# Editing a minibinder against bacterial 3-oxoacyl-[acyl-carrier protein] reductase

The binder covers a surface of bacterial 3-oxoacyl-[acyl-carrier protein] reductase where helices present leucine, valine and methionine side chains, bordered by arginines and small polar residues.

Target sequence: MVNNAGLNLDQLLPLTNDEDIDRILNLNIGSVIKLTRNVSRVMLKQNSGSIVNISSIIGSRGFKGTSVYSASKAALDGLTRSLARELGSKGIRVNSLAPGFVDTDMTKNMPEKQKSQIIRRTPMGRLGETDDMTGLVRFLLSPESSFMTGQTIAIDGGLTC

Starting binder, 77 residues: MSEELDEYLVFMATFENPDGSYTVYLQVEFADGTKEIYIKRFKDREEMERRVEAFAAGMFKATTREELLKATEDFAS

The two are predicted to dock like this:
């Protein structure tokens, strides 16, 4: 299973209304829990399966303007760990892929000073690209990663190491 | 006119079938509650892996709902 939700960097918590809070939590974690519950029932009948949650380094390191998003992404990593322990004996793997800052339309509106600071703090000296992540999605969903479960793997150019 | 992409969920699960083929369950869900569900079977692991990687590339690159749905259509075709 792959779960992807966009990064939101522009909502301070006191300015966030109930509807937006509920929307973010329901989509990013509520729907994932329900879908994972239903799919895991099928996987258990076959004693096989792989689930990949798309989280974010924001879930393990805080950034201004991302509190509800950060909470939802941290929850995915908690779900990953707990489900890996529940399902591992049945041959079902659960892992999280945690992207760093990716050069997308979502980061294009970030102030240039802030973007430059992120790049300077990144050992690899650049923002991520979408192609940086696709191989790990494939790998984690593939039998090639058969002994990996319960892991949260950052793809952030070393930003949060 | 393409609609700017809001928050969305992509759910993908893979299953190995008894005959060695693979089934992939793909669900895309948007913040407004709209969702699309696709189930596709692949004869072997390498084909499944290539199609998953191609979908992930389209998903991460998508900037509009139309582009995201195109990636799902390409995956399902």
């Amino acid at each position: 299973m792959v779960n992807n939700a966009g990064l939101n960097l522009d909502q301070l918590l006191p300015l966030t209304n109930d509807e937006d809070i509920d929307r973010i939590l329901n989509l990013n974690i509520g729907s994932v829990i329900k879908l994972t519950r239903n799919v895991s029932r099928v996987m258990l009948k076959q004693n096989s399966g792989s689930i990949v949650n798309i989280s974010s380094i924001i879930g393990s390191r805080g950034f201004k303007g991302t509190s509800v998003y950060s909470a939802s992404k941290a929850a995915l990593d908690g779900l990953t760990r707990s489900l890996a322990r529940e399902l591992g004996s049945k041959g079902i793997r659960v892992n999280s892929l945690a992207p760093g800052f990716v050069d997308t339309d979502m980061t294009k509106n970030m102030p240039e000073k802030q973007k430059s600071q992120i790049i300077r703090r990144t050992p690899m000296g650049r923002l991520g690209e979408t192609d940086d992540m696709t191989g790990l999605v494939r790998f984690l969903l593939s039998p090639e990663s058969s002994f990996m479960t319960g892991q949260t793997i950052a793809i952030d150019g070393g930003l949060t190491c | 006119m393409s609609e700017e992409l809001d928050e969305y969920l992509v759910f993908m699960a893979t299953f190995e079938n008894p005959d060695g083929s693979y089934t992939v369950y793909l669900q895309v869900e948007f913040a407004d509650g709209t969702k699309e569900i696709y189930i596709k079977r692949f004869k072997d692991r390498e084909e499944m892996e290539r199609r998953v990687e191609a979908f992930a590339a389209g998903m991460f690159k998508a900037t509009t709902r139309e582009e995201l749905l195109k990636a799902t259509e390409d995956f399902a075709s």

All structures and binding outcomes here are predictions, with no affinity measurements behind them. Each candidate edits the reference, the best binder so far, and its edits carry forward only if it becomes the new reference.

## Y8E + F11T

Binder Tyr8, in a loop, touches target Asn4, while Phe11, in the first strand, lies against target Leu35, Thr36 and Val39. Predicted affinity rises, and the candidate becomes the reference.

Thr11 keeps target Leu35 and hydrogen-bonds to Asn53. Binder Glu8 and Val10 form backbone hydrogen bonds with target Met1 and Ile54, respectively. The smaller threonine may let the two proteins' strands pair more closely, though neither edit is tested alone.

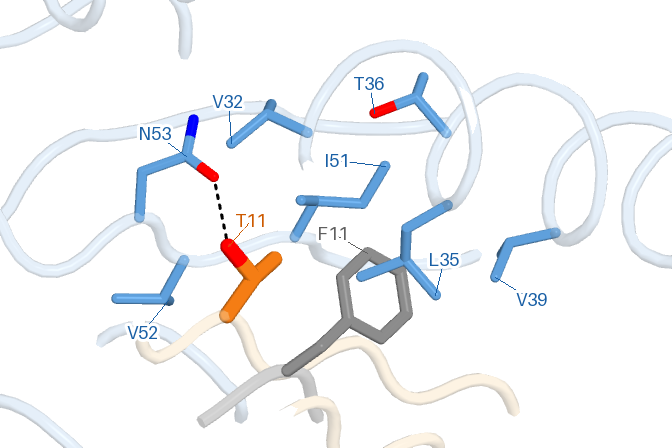
F11T, with the old side chain gray, the new one orange, and target residues including Leu35, Val39 and Asn53 blue. Here and below, any dashes link polar atoms that lie close in one sampled model; only those that persist from model to model count as bonds in the text.

## E29N + E53D

Binder Glu29, in the second strand, touches target Leu27 and hydrogen-bonds to Ser31. Glu53, in the binder's first helix, meets target Thr134 and forms a salt bridge with Arg138. The pair raises predicted affinity and is carried forward.

Asn29 retains the hydrogen bond and now touches target Asn28, while Asp53 retains the salt bridge. Shorter side chains may allow a closer fit, as binder Phe60 now reaches target Thr134.

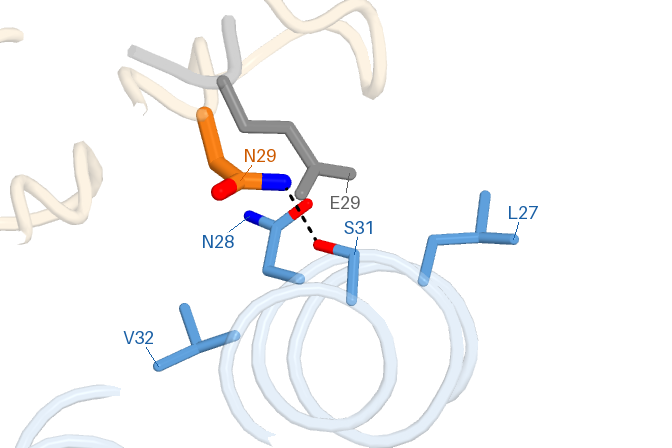
E29N beside target Leu27, Asn28 and Ser31.

## D6T + Y22W

Binder Asp6, in a loop, and Tyr22, in the second strand, only graze target Tyr69 and Pro143, respectively. Predicted affinity rises, making this the reference.

Trp22 rests against target Pro143, and binder Thr14 gains a hydrogen bond to the target's Leu141 backbone. Thr6 remains peripheral, so the broader ring against proline is a plausible but unisolated cause.

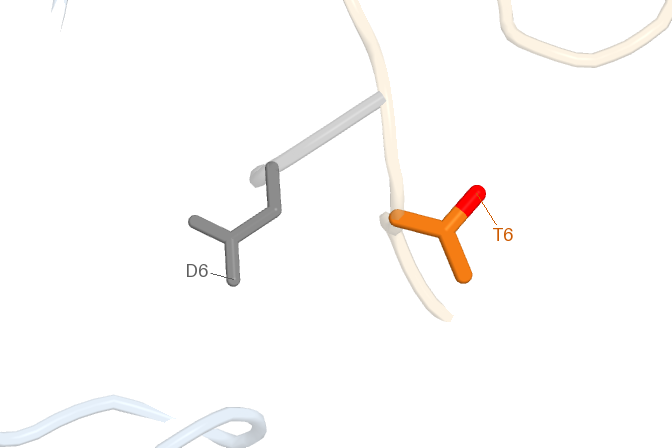
D6T, with the old binder laid onto the new pose and no target residue near enough to draw.

## E7M + F30P

Binder Glu7, in a loop, contacts target Ile24 and Tyr69, while Phe30 skims target Asn28. Predicted affinity falls sharply.

Met7 finds no stable partner, and Pro30 hardly reaches target Leu27. Proline lacks a backbone NH and may distort the second strand, compounding the lost loop contacts.

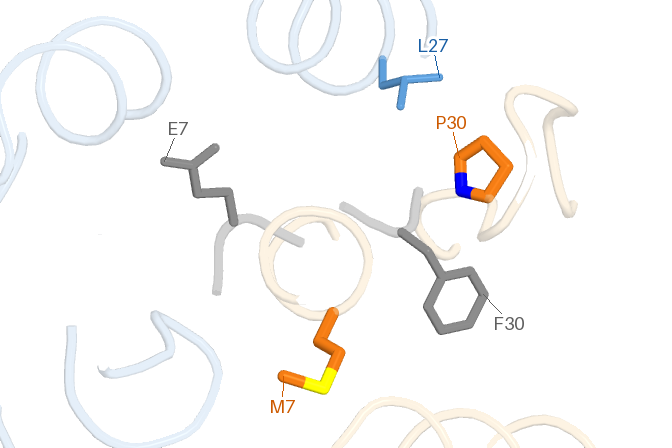
E7M + F30P near target Leu27, with the old binder laid onto the new pose.

## Y25R + I37V

Binder Tyr25 covers target Val39, and Ile37, in the third strand, brushes target Leu35. These edits lower predicted affinity.

Arg25 still touches the valine, but a flexible, charged side chain probably suits this nonpolar spot less well than a ring.

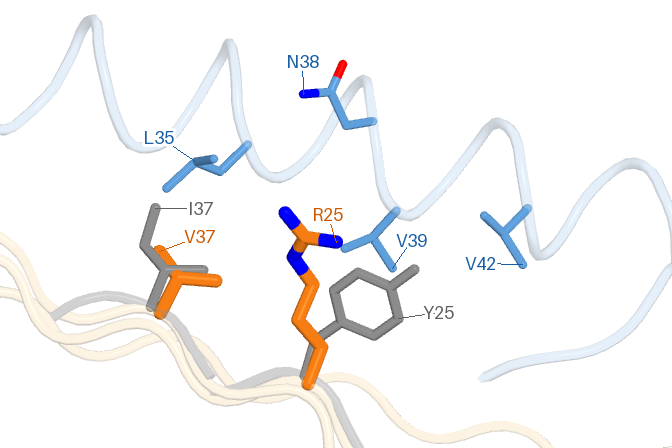
Y25R + I37V near target Leu35, Val39 and Val42.

## E49R + V52N

In the binder's helix, Glu49 touches target Arg138, and Val52 contacts target Arg138 and Leu141. A large fall in predicted affinity follows.

Arg49 puts a positive charge beside the target arginine, and polar Asn52 nearly loses the leucine. Repulsion and poorer hydrophobic packing may both contribute.

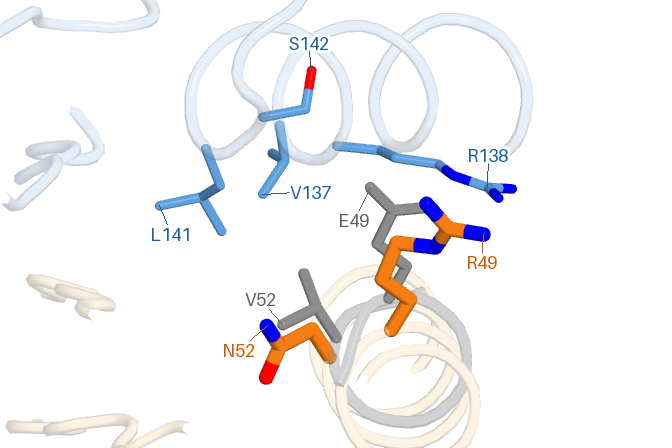
E49R + V52N beside target Arg138 and Leu141.

## E7D + Q27K

Binder Glu7 rests on target Ile24 and Tyr69. Gln27, in the second strand, touches target Leu35 and hydrogen-bonds to both the backbone and side chain of Ser31. Predicted affinity falls steeply.

Asp7 keeps its contacts and adds a salt bridge to target Arg23, whereas Lys27 loses both hydrogen bonds. That loss may dominate, since lysine cannot both donate and accept as an amide does.

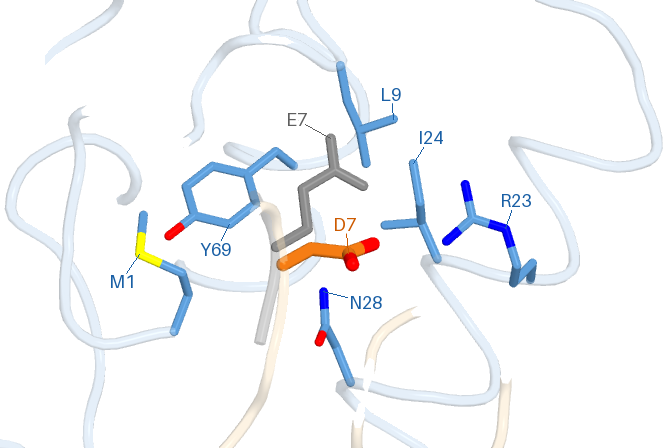
E7D among target Arg23, Ile24 and Tyr69.

## A13E + F60N

Binder Ala13, in the first strand, touches target Ile51. Phe60, in the helix, sits among target Pro99, Thr130, Met133, Thr134 and Val137. Predicted affinity falls far below the reference.

The complex cannot be modelled reliably, leaving the new contacts unknown. Both edits bring polar groups to largely nonpolar sites, where shedding water is probably costly.

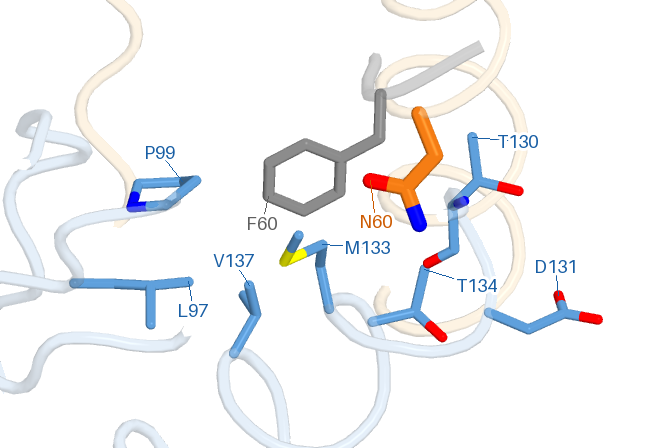
F60N laid onto the earlier design's pose, near target Pro99, Met133 and Val137.

## E4R + A13F

Binder Glu4 has no lasting target contact, and Ala13 meets only target Ile51. The candidate shows a large fall in predicted affinity.

Arg4 makes only glancing contacts. Phe13 adds target Leu35, Thr36, Val39 and Met43, but binder Thr11 loses target Leu35 and binder Glu7 loses target Tyr69. Despite its extra contacts, the ring may wedge the strand out of position.

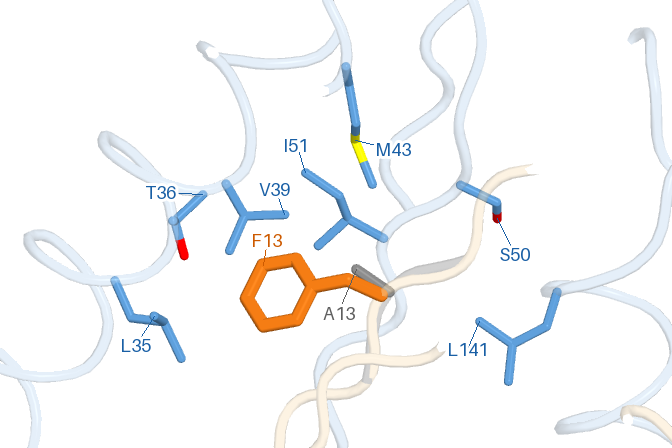
A13F among target Leu35, Val39, Met43 and Ile51.

## K35P + D53E

Binder Lys35, in the third strand, touches target Ser31, and Asp53 pairs with target Arg138. Predicted affinity is essentially unchanged, so the reference stays.

Pro35 loses contact, while Glu53 keeps the salt bridge and reaches target Thr134. Either acid appears workable, although opposing effects could cancel.

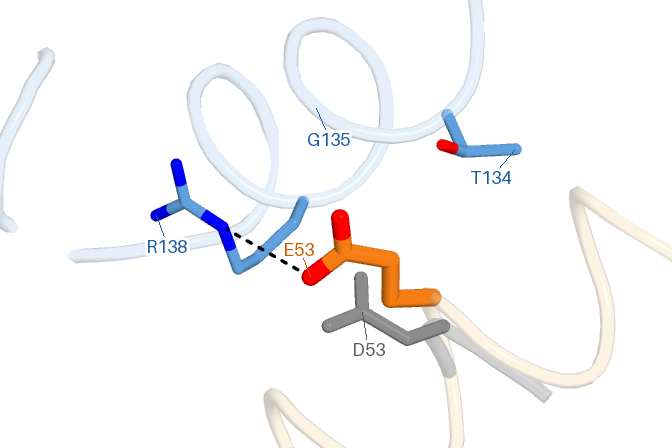
D53E beside target Thr134 and Arg138.

## E7D + V52M

Binder Glu7 lies against target Ile24 and Tyr69, and binder Val52 against target Arg138 and Leu141. Here predicted affinity falls.

Asp7 keeps only the isoleucine, and Met52 scarcely reaches the leucine. Compact valine may fit better than a longer chain, but the aspartate could also contribute.

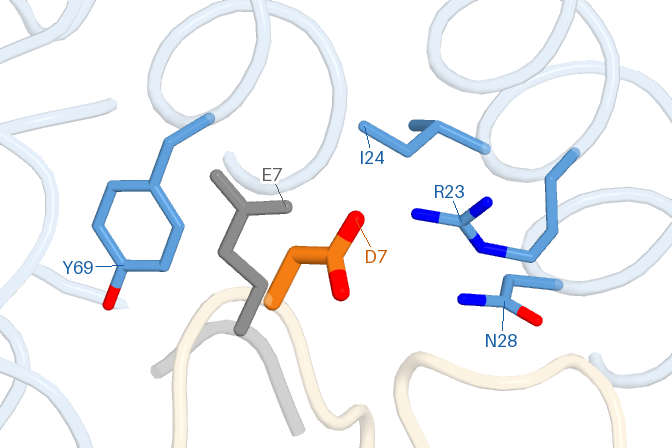
E7D near target Arg23, Ile24 and Tyr69.

## M12R + T14G

Binder Met12 and Thr14 pair through their backbones with target Val52 and Ser50. Both touch target Leu141, to which the threonine also hydrogen-bonds. Predicted affinity falls heavily.

The backbone pairing survives, but the pose shifts and both positions lose the leucine, with Arg12 meeting target Val137 instead. Strand pairing alone seems insufficient without side-chain support.

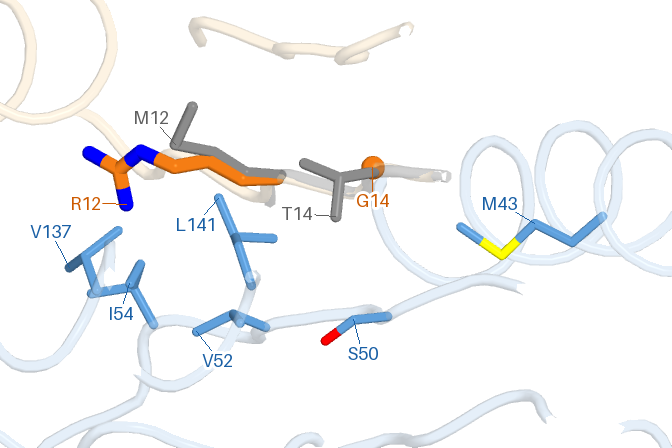
M12R + T14G near target Ser50, Val52, Val137 and Leu141.

## V52W + F60L

Binder Val52 contacts target Arg138 and Leu141, while Phe60 fills the site around target Met133. The fall in predicted affinity is large.

No dependable pose emerges. Tryptophan may crowd one site while leucine underfills the other, but no contacts are available to confirm this.

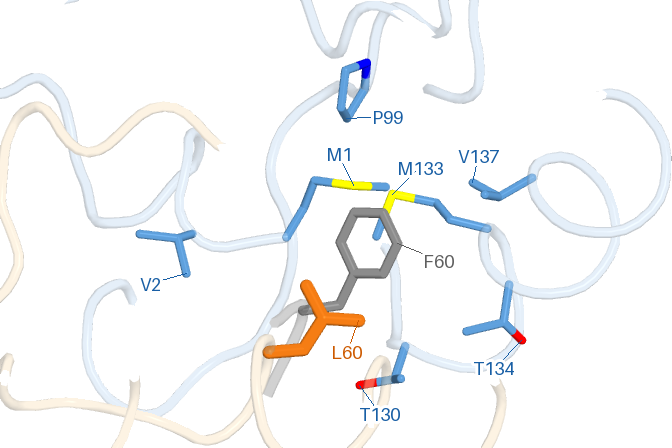
F60L with target Pro99, Met133 and Val137.

## E7N + N29D

Binder Glu7 touches target Ile24 and Tyr69, while Asn29 touches target Asn28 and hydrogen-bonds to Ser31. Predicted affinity holds about level, and the edits are not kept.

Both replacements preserve these contacts, suggesting that neither position depends on a particular charge.

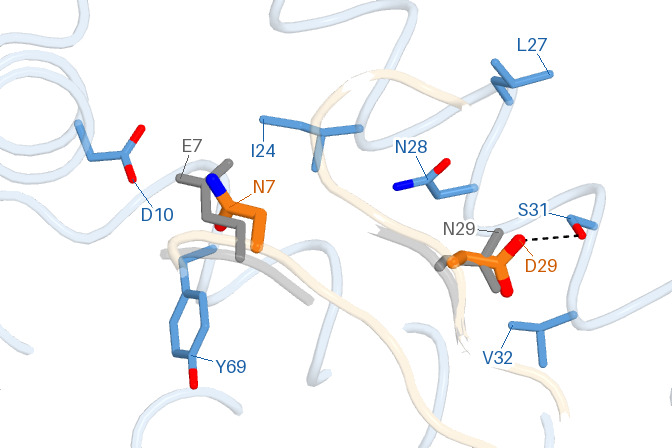
E7N + N29D with target Ile24, Asn28, Ser31 and Tyr69.

## M12L + E16L

In the first strand, binder Met12 leans on target Leu141, and the Glu16 backbone hydrogen-bonds to target Gln46. Predicted affinity falls with this pair.

Leu12 preserves the packing and strand pairing, but Leu16 only grazes target Gln46 and Ser48. The lost hydrogen bond is a possible cause.

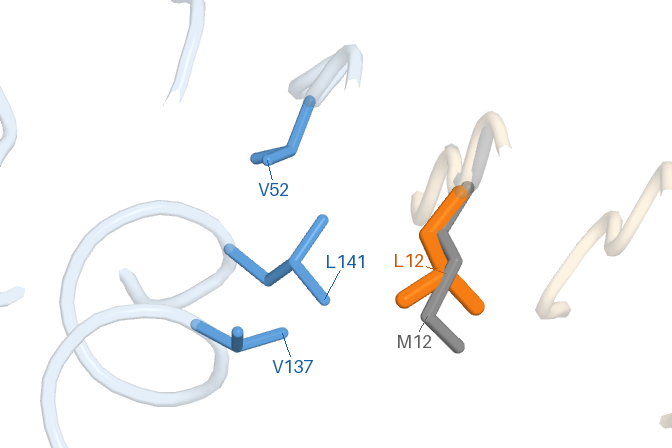
M12L beside target Val52, Val137 and Leu141.

## F60T + T63N

Binder Phe60 spans the site lined by target Pro99, Met133 and Val137, while loop residue Thr63 brushes target Thr104 and Asp105. Predicted affinity falls markedly.

Thr60 retains only target Thr130. Asn63 adds hydrogen bonds to target Asp105 and Met106, which apparently cannot repay the lost aromatic packing.

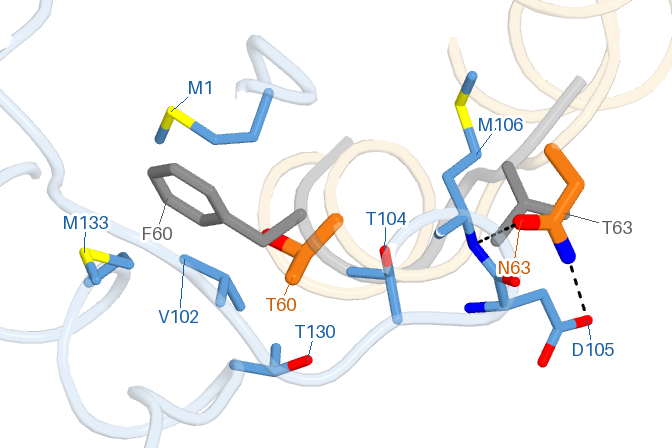
F60T + T63N near target Asp105, Met106, Thr130 and Met133.

## L9E + Q27A

Binder Leu9, in the first strand, contacts target Asn28, Ile29, Val32 and Lys73, while Gln27 hydrogen-bonds to target Ser31. The result is a fall in predicted affinity.

Glu9 forms a salt bridge with the lysine but loses the isoleucine. Ala27 touches only target Leu35. The new charge pair seems not to offset the lost packing and hydrogen bonds.

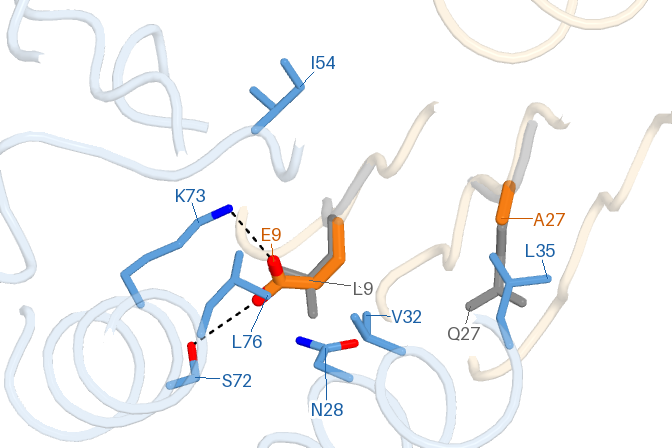
L9E + Q27A near target Val32, Leu35 and Lys73.

## L9S + E49Y

Binder Leu9 nestles by target Ile29 and Val32, and Glu49 lies against target Arg138. Predicted affinity falls by a wide margin.

Ser9 trades its packing for a hydrogen bond to the target's Leu27 backbone, while Tyr49 touches target Arg138 and Ser142. Losing leucine's bulk probably matters, as may removing an acid near the arginine.

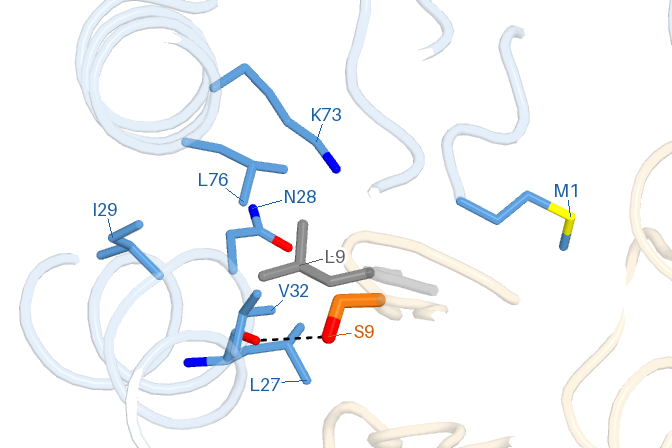
L9S among target Leu27, Ile29, Val32 and Lys73.

## T14S + E36N

Binder Thr14 hydrogen-bonds to the backbones of target Ser50 and Leu141, whereas Glu36, in the third strand, has no regular target partner. Predicted affinity barely moves, and the reference stands.

Ser14 keeps both bonds, and Asn36 stays off the interface. The hydroxyl at position 14 probably matters more than the methyl group.

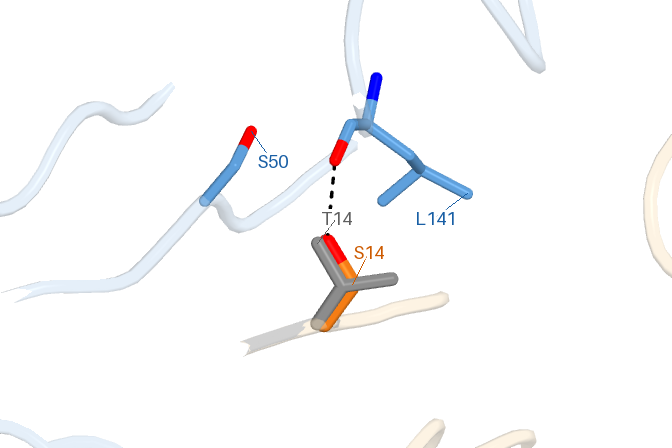
T14S beside target Ser50 and Leu141.

## Y8E + F11T + E29N + E53D + D6T + Y22W

The best design overall carries these six edits. Its interface is modelled with confidence, and its predicted affinity is far above that of the starting binder.

Final sequence: MSEELTEELVTMATFENPDGSWTVYLQVNFADGTKEIYIKRFKDREEMERRVDAFAAGMFKATTREELLKATEDFAS

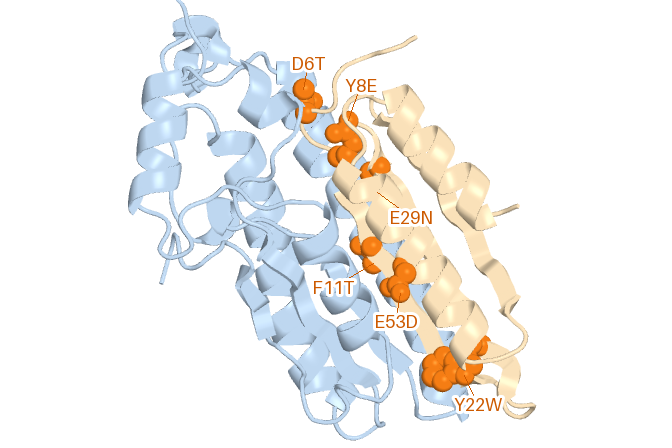
The final complex, with the target pale blue, the binder pale orange, and side chains that differ from the start as orange spheres.

The predictions favor a binder strand that pairs with target Ser50, Val52 and Ile54, supported by leucine at binder position 9, small residues at 11 and 13, a nonpolar chain at 12 and a hydroxyl at 14. On the second strand, they favor aromatics at 22 and 25, over target Pro143 and Val39, and hydrogen-bonding groups at 27 and 29 for target Ser31. The helix fares best with compact valine at 52, acids at 49 and 53 near target Arg138, and phenylalanine at 60.

Because the edits come in pairs, these individual preferences are inferences. The predictions disfavor polar or smaller replacements at binder positions 9 and 60, extra bulk at 13 and 52, proline at 30, and positive charge beside target Arg138.